The starting design is a 93-residue helical minibinder, modelled against a GCN5-related N-acetyltransferase from Candidatus Woesebacteria.

Target sequence: MIINLDIIPLEKKEDLRVMLKKYEQELTGLADPSEYKYLDSYWLKETRHPYFIKVDGEVAGFALVNQHCLVQDGGHNLAEFYVIPAFRKQGVGRTAAFQVFNLFCGNWELRELADNSRARVFWTNVLKDYTQNNFQETVLDTDNWHGPVQTFTTDYVKYDGLS

Starting binder: MKYKQAVKMFLRVVDLNYDEAYRLKLELKKLPPEDAEISFEEIFKLAIKKLRKLYKKTGNEKFKKNAERLEKMTEKNVRRVYQIQGVEDYFDF

Predicted starting complex, target first:
Amino acid sequence: MIINLDIIPLEKKEDLRVMLKKYEQELTGLADPSEYKYLDSYWLKETRHPYFIKVDGEVAGFALVNQHCLVQDGGHNLAEFYVIPAFRKQGVGRTAAFQVFNLFCGNWELRELADNSRARVFWTNVLKDYTQNNFQETVLDTDNWHGPVQTFTTDYVKYDGLS
Amino acid sequence: MKYKQAVKMFLRVVDLNYDEAYRLKLELKKLPPEDAEISFEEIFKLAIKKLRKLYKKTGNEKFKKNAERLEKMTEKNVRRVYQIQGVEDYFDF
């Protein structure tokens, strides 16, 4: 099983739009999900990176990366992350997350809704393995965000550094 | 909650494109200063009222559909959608 990330080209934006609606519907339980406000920005801003998660060439989900950090003064934010139900519980999410974090060095953030304990457990386990338990968690209760935010920092050691 | 923050919340929650949401923003800005306090119930009713006004003014069905959609939501639903729609300002370019 080969798991890889592909940049989503502009001509596939509508495919991502459909998946984002399913993602929101799953998170809220609402029958009538809203439009993802920031969708167009992923082809207009150089700091925003839309990826399909692929399994043996088939689209299995998405990862949206930007630089909108809530806790740290700058860095990368894994803003949205989704694996299609049919591809779950096969290590796809964990492997894709590692590949995402390997794309950019520096500060990283991710967050979960306060009542989404499954996501929080998933990310805690992924980050324990990825960072060797070297990450922090801050619980925010602000007008903009209520829930945990995980933060960590990576460096060039991940590039099989020269010694 | 501060009126500015309440407006920001509802602009993010509505299923409107940028130009449509901007029209709603202008309707909501005709009201008290940004630092004024407003309850959730008050801004919720006001947002629905302004969406129906915009529908009457423009004929754009999306304003009517959003008013109807909001009428079916609870405060918990609104706040959850607000958080899912990210943490950036809606009009950040």

The binder sits mainly on its fifth helix and the tail that follows. That helix lies against the target's Glu24, Leu27, Thr28, Leu30 and Leu113, and the tail reaches Tyr38, Arg48 and His68. The binder's first helix and the loop after it meet Asp143, Asn144 and the target loop from Ser34 to Lys37.

Nothing here is measured in a lab: all structures and effects on binding are computed. Each round makes one substitution in the running best, which is at first the starting design.

## Round 1: Tyr82 to Leu

The binder's Tyr82, in the fifth helix, hydrogen-bonds to the target's Asn144. Is leucine here positive, negative or null for predicted affinity?

Result: Negative, most likely.

The model cannot place this variant with confidence. Leucine has no polar group, so the missing hydrogen bond is a plausible cause, though the lost ring may matter too. Tyr82 stays.

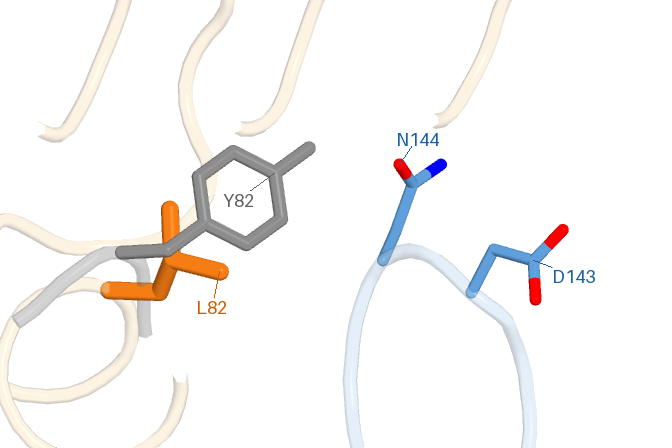
Tyr82 to Leu beside the target's Asp143 and Asn144, with the old side chain gray, the new one orange and target residues blue. Here and below, any dashes link polar atoms that lie close in one sampled model; only those that persist from model to model count as bonds in the text.

## Round 2: Gln85 to Arg

The binder's Gln85, in the same helix, hydrogen-bonds to the target's Glu24 and Ser34 and to the backbone of Glu35 and Lys37. It also rests against Tyr36, while its own backbone bonds to Tyr38. Does arginine bring a predicted gain, a loss or no change?

Result: Loss.

No reliable pose emerges. Glutamine's amide both donates and accepts hydrogen bonds, whereas arginine's side chain only donates and is probably too long for this network. Gln85 stays.

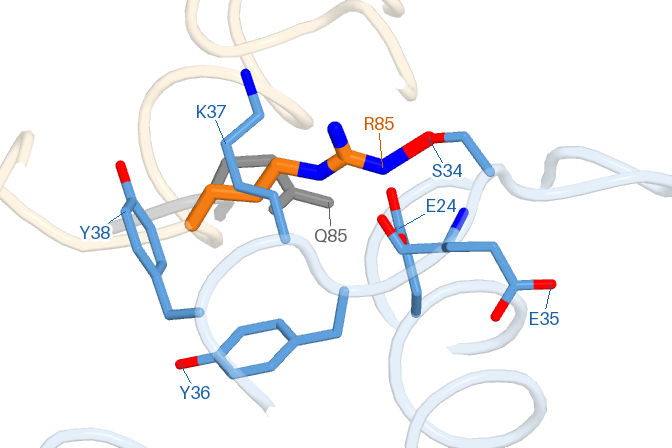
Gln85 to Arg, with the target's Glu24 and Ser34 through Tyr38.

## Round 3: Lys76 to Gly

The binder's Lys76, also in the fifth helix, only grazes the target's Asp115. Does a glycine variant retain, exceed or fall short of the running best's predicted binding?

Result: It falls short.

Its placement is uncertain. Glycine tends to destabilize helices and also removes a positive charge near Asp115, and either could be responsible. Lys76 stays.

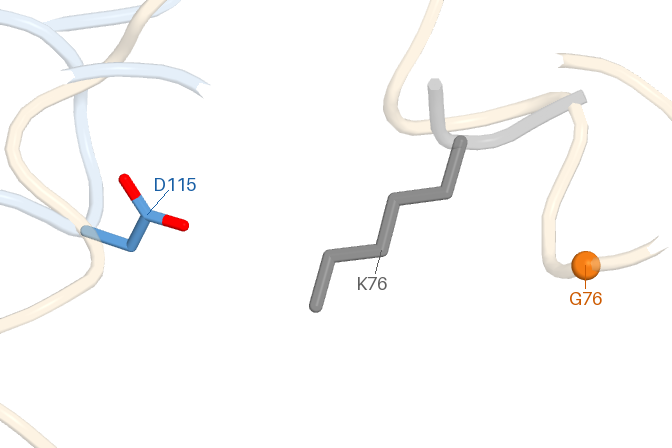
Lys76 to Gly near the target's Asp115, with the variant laid onto the earlier design's pose.

## Round 4: Val13 to Gly

The binder's Val13, at the end of the first helix, makes marginal contact with the target's Ser34. Does glycine help or hurt predicted binding?

Result: It hurts.

The model finds no convincing arrangement, which so faint a contact hardly explains. Valine may support the binder's own fold just ahead of Val14 and Asp15, both of which bond to the target. Val13 stays.

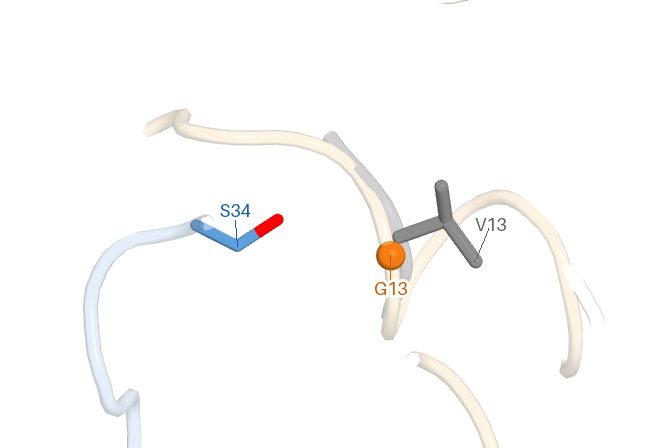
Val13 to Gly beside the target's Ser34.

## Round 5: Arg80 to Lys

The binder's Arg80, in the fifth helix, lies against the target's Thr28 and Leu113 and forms a salt bridge with Asp115. Should lysine rate as positive, negative or null for predicted affinity?

Result: Positive, most likely.

Lys80 keeps the same partners and the salt bridge, so the contacts do not explain the improvement. Its slimmer tip may simply fit more easily. Lys80 joins the running best.

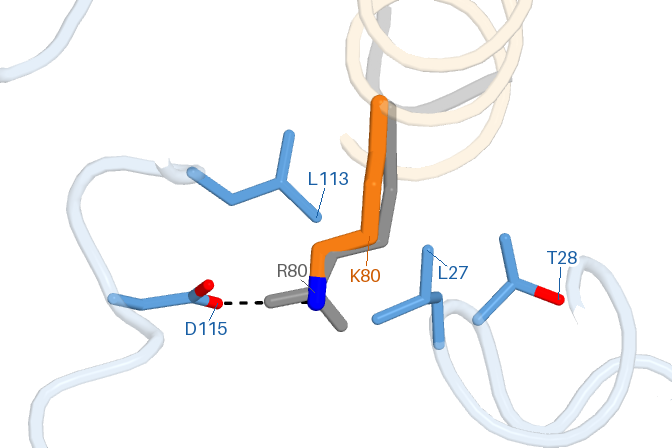
Arg80 to Lys among the target's Leu27, Thr28, Leu113 and Asp115.

## Round 6: Gln5 to Ile

The binder's Gln5, in the first helix, touches the target's Asp143 and hydrogen-bonds to Asn144. Is the prediction for isoleucine a gain, a loss or no change?

Result: A large loss.

The variant has no dependable pose. A branched hydrocarbon cannot hydrogen-bond to this polar loop, and might shield it from water without offering anything in return. Gln5 stays.

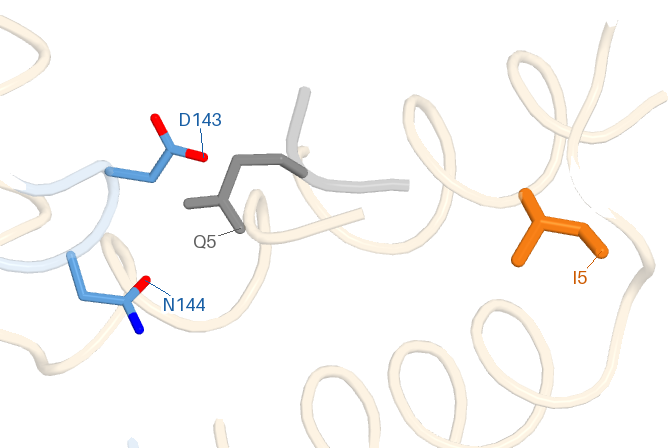
Gln5 to Ile near the target's Asp143 and Asn144, with the variant laid onto the earlier design's pose.

## Round 7: Asn77 to Gln

The binder's Asn77, in the fifth helix, rests against the target's Leu30. With glutamine, does predicted binding match, exceed or fall short of the running best?

Result: It exceeds it.

Gln77 keeps the Leu30 contact and adds a hydrogen bond to the backbone of the target's Thr28, probably because the extra methylene brings its amide within reach. Elsewhere, the binder's Met73 picks up contact with Leu30, while Arg12, Leu16 and Arg69 give up interactions with the target's Tyr38, Lys37 and Asp32, respectively. Gln77 is carried forward.

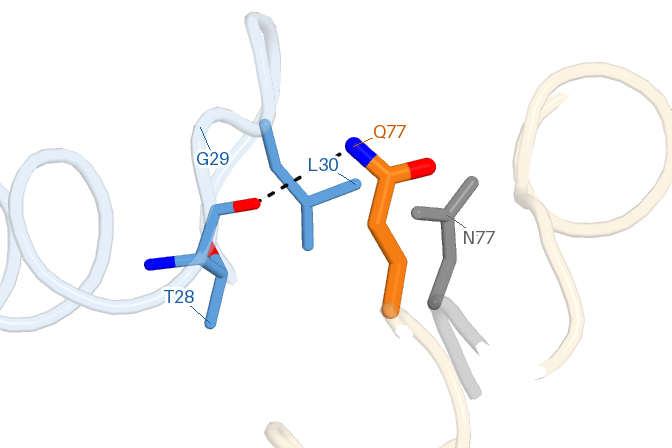
Asn77 to Gln beside the target's Thr28, Gly29 and Leu30.

## Round 8: Glu88 to Lys

In the binder's tail, Glu88 forms a salt bridge with the target's Arg48, lies against Tyr38 and His68, and bonds to Tyr38 through its backbone. Does lysine hurt or help the modelled binding?

Result: It hurts.

The backbone bond and His68 contact survive, but the salt bridge and the packing with Tyr38 go, and Lys88 sits near the target's like-charged Lys45. The binder's Tyr90 also leaves the target's Lys37. This basic patch appears to prefer an acid, and Glu88 stays.

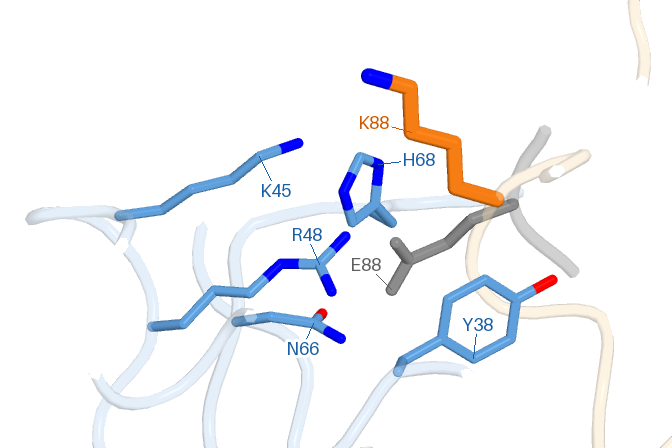
Glu88 to Lys, with the target's Tyr38, Lys45, Arg48 and His68.

## Round 9: Lys80 to Asn

In the running best, Lys80 touches the target's Thr28 and Leu113, pairs with Asp115 and hydrogen-bonds to the backbone of Leu27. Is asparagine positive, negative or null for computed affinity?

Result: Negative, most likely.

Asn80 holds only the Leu113 contact, which the binder's Ile84 now shares. Arginine and lysine both span from Thr28 to Asp115, suggesting that the position needs length and positive charge. Lys80 stays.

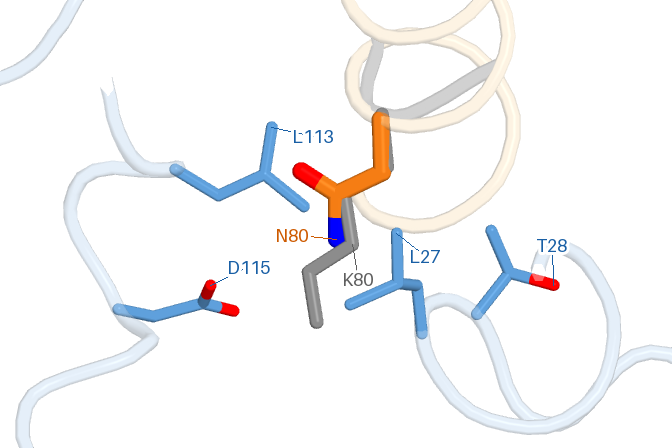
Lys80 to Asn among the target's Leu27, Thr28, Leu113 and Asp115.

## Round 10: Arg69 to His

The binder's Arg69, in the fourth helix, hydrogen-bonds to the backbone of the target's Asp32. Does the model predict a gain, a loss or no change from histidine?

Result: A large loss.

His69 merely brushes Asp32, Pro33 and Ser34, and the binder's Gln85 loses its bonds to Ser34 and Tyr38. New links from the binder's Leu11 to Lys37 and from Glu88 to Lys45 do not compensate. Histidine is probably too short to hold this target loop, and the effect seems to spread. Arg69 stays.

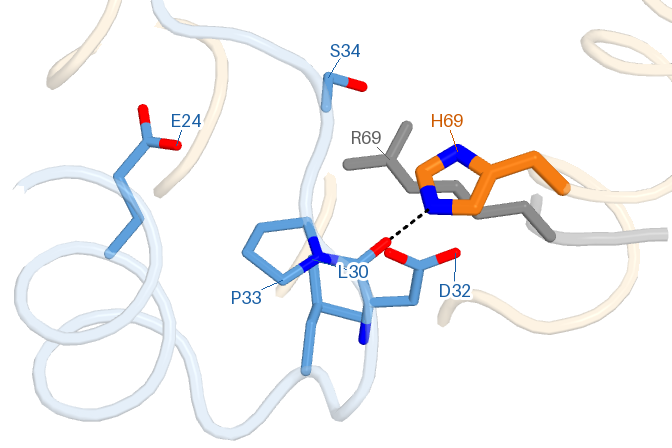
Arg69 to His near the target's Asp32, Pro33 and Ser34.

## Round 11: Glu88 to Ile

The binder's Glu88 still pairs with the target's Arg48 and contacts Tyr38 and His68. Does an isoleucine variant retain, exceed or fall short of the running best's predicted binding?

Result: It falls short.

Ile88 preserves the backbone bond and the packing with both rings, and the binder's Ile84 gains contact with Leu113, but the salt bridge is gone. Both replacements tried here lack that bridge, which points to the value of the negative charge. Glu88 stays.

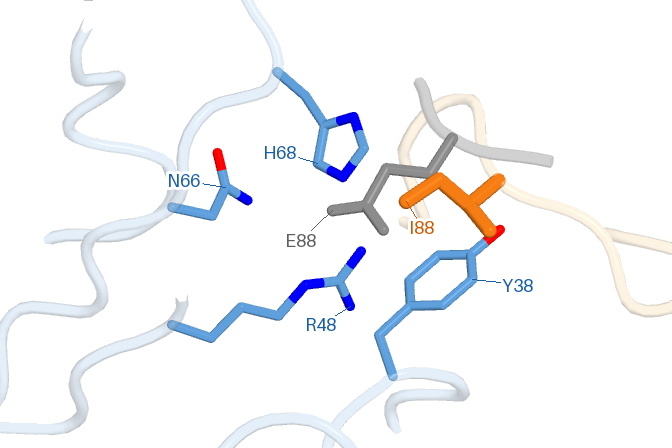
Glu88 to Ile, with the target's Tyr38, Arg48 and His68.

## Round 12: Gln77 to Tyr

The binder's Gln77 bonds to the backbone of the target's Thr28 and leans on Leu30. Is tyrosine predicted to help or hurt binding?

Result: It hurts, by a wide margin.

The model cannot settle on a trustworthy pose. A bulky, rigid ring probably cannot fit where the small amides do, or reproduce glutamine's hydrogen bond. Gln77 stays.

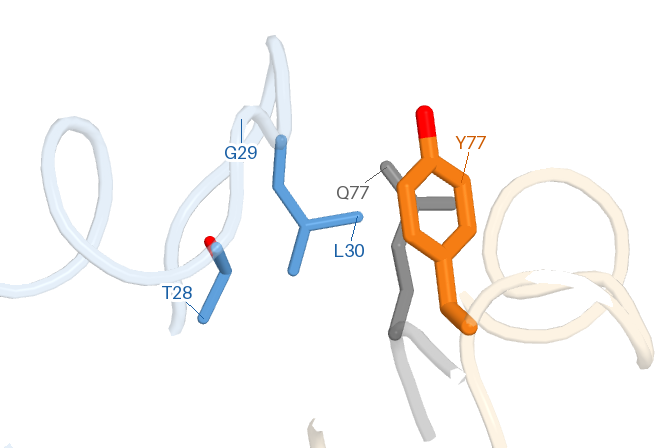
Gln77 to Tyr beside the target's Thr28, Gly29 and Leu30, with the variant laid onto the earlier design's pose.

## Round 13: Gln77 to Ser

The same Gln77, with its Thr28 bond and Leu30 contact, now becomes serine. Is that positive, negative or null for predicted affinity?

Result: Negative, most likely.

Ser77 still touches Leu30 but, like asparagine, seems too short to bond to Thr28. The binder's Met73 also loses Leu30 and Lys76 loses a salt bridge to Asp115, although Ile84 gains Leu113. Gln77 stays.

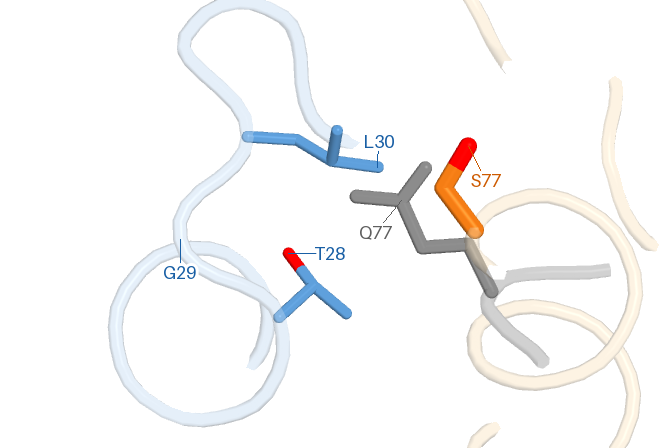
Gln77 to Ser beside the target's Thr28, Gly29 and Leu30.

## Round 14: Gln83 to Thr

The binder's Gln83, in the fifth helix, nestles against the target's Leu113, Trp145 and His146 and hydrogen-bonds to the His146 backbone. Does threonine mean a predicted gain, a loss or no change?

Result: A large loss.

Thr83 keeps Leu113 and Trp145 but loses His146 entirely. The binder's Lys80 parts from Leu113 and Tyr82 from Asn144, while Val87 gains Trp145. Threonine probably lacks the reach, and its branched shape is less suited to a helix. Gln83 stays.

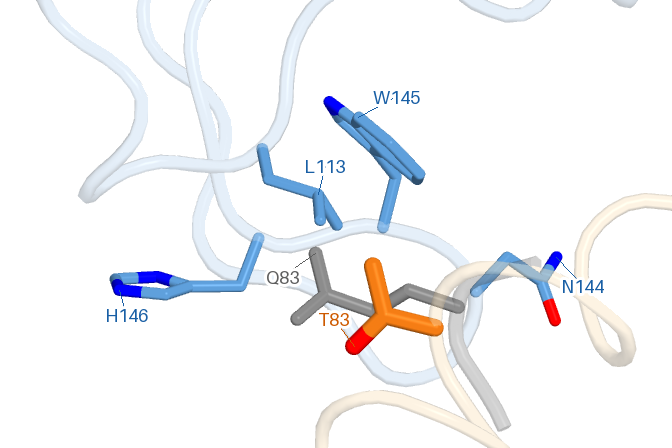
Gln83 to Thr, with the target's Leu113, Asn144, Trp145 and His146.

## Round 15: Arg12 to Tyr

In the running best, Arg12 in the first helix only skims the target's Lys37 and Tyr38. With tyrosine, does predicted binding match, exceed or fall short of that design?

Result: It exceeds it, by a wide margin.

Tyr12 lies against Lys37 and bonds to it through its own backbone. A neutral ring plausibly suits the lysine's hydrocarbon stem better than another positive charge does.

The interface shifts elsewhere too. The binder's Gln5 bonds to Asp143, Arg69 engages Ser34, and Asp15 is relieved of its close approach to the like-charged Glu35. Meanwhile, Tyr82 loses its bond to Asn144 and Gln85 its bond to Ser34. Tyr12 joins the running best.

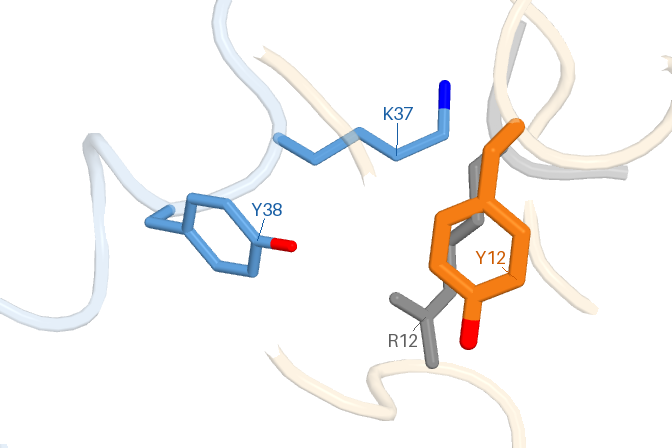
Arg12 to Tyr beside the target's Lys37 and Tyr38.

## Round 16: Phe91 to Tyr

In the binder's tail, Phe91 rests against the target's Lys37. Does tyrosine help or hurt predicted binding?

Result: Neither, to any clear degree.

Tyr91 makes the same contact, so its hydroxyl appears to add little. The binder's Gln85 regains Ser34 and touches Lys37, while Arg69 loses its Ser34 bond. Phe91 stays.

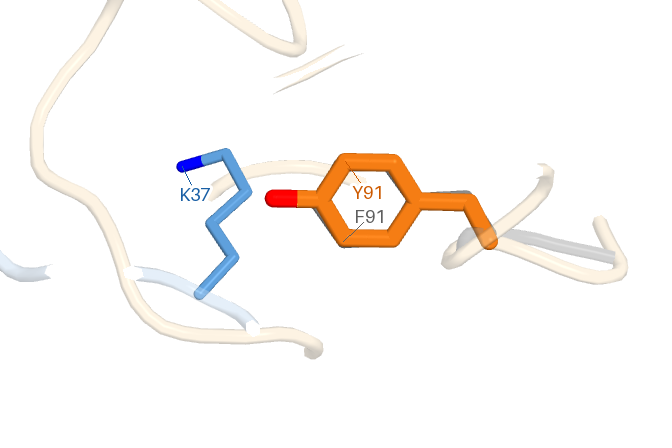
Phe91 to Tyr beside the target's Lys37.

## What this target wants

The best design overall carries Arg80 to Lys, Asn77 to Gln and Arg12 to Tyr. It is predicted to bind far better than the start, with a confidently modelled interface.

Final binder: MKYKQAVKMFLYVVDLNYDEAYRLKLELKKLPPEDAEISFEEIFKLAIKKLRKLYKKTGNEKFKKNAERLEKMTEKQVRKVYQIQGVEDYFDF

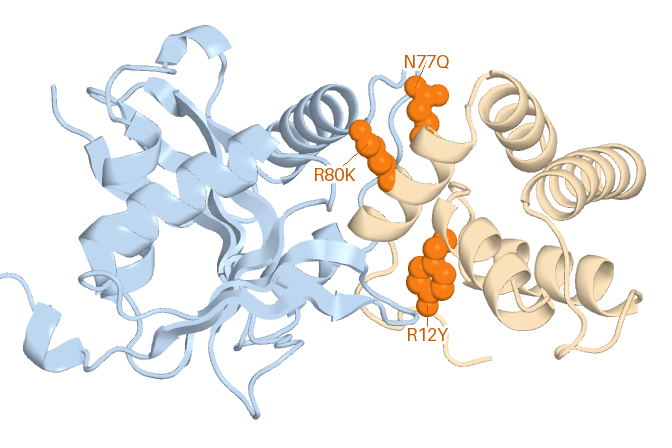
The whole final complex, with the target pale blue, the binder pale orange and the side chains that differ from the start as orange spheres.

The predictions favor a fifth helix whose polar side chains are long enough to reach the target's backbone: Gln77 to Thr28, Gln83 to His146, and Gln85 to Glu35 and Lys37. The fourth helix's Arg69 does the same at Asp32. They also favor complementary charges, with the binder's Lys76 and Lys80 facing Asp115 and its Glu88 facing Arg48. The target's Lys37 suits aromatic neighbors, above all Tyr12, with either phenylalanine or tyrosine at binder position 91. Its Asp143 and Asn144 suit hydrogen-bonding partners such as Gln5 and Tyr82.

The models disfavor shortening the binder's side chains at 69, 77, 80 and 83, enlarging those at 77 and 85, and putting pure hydrocarbons at 5 and 82. They also argue against removing the acid at 88, and against glycine at 13 or 76, even where the original side chain makes little contact with the target.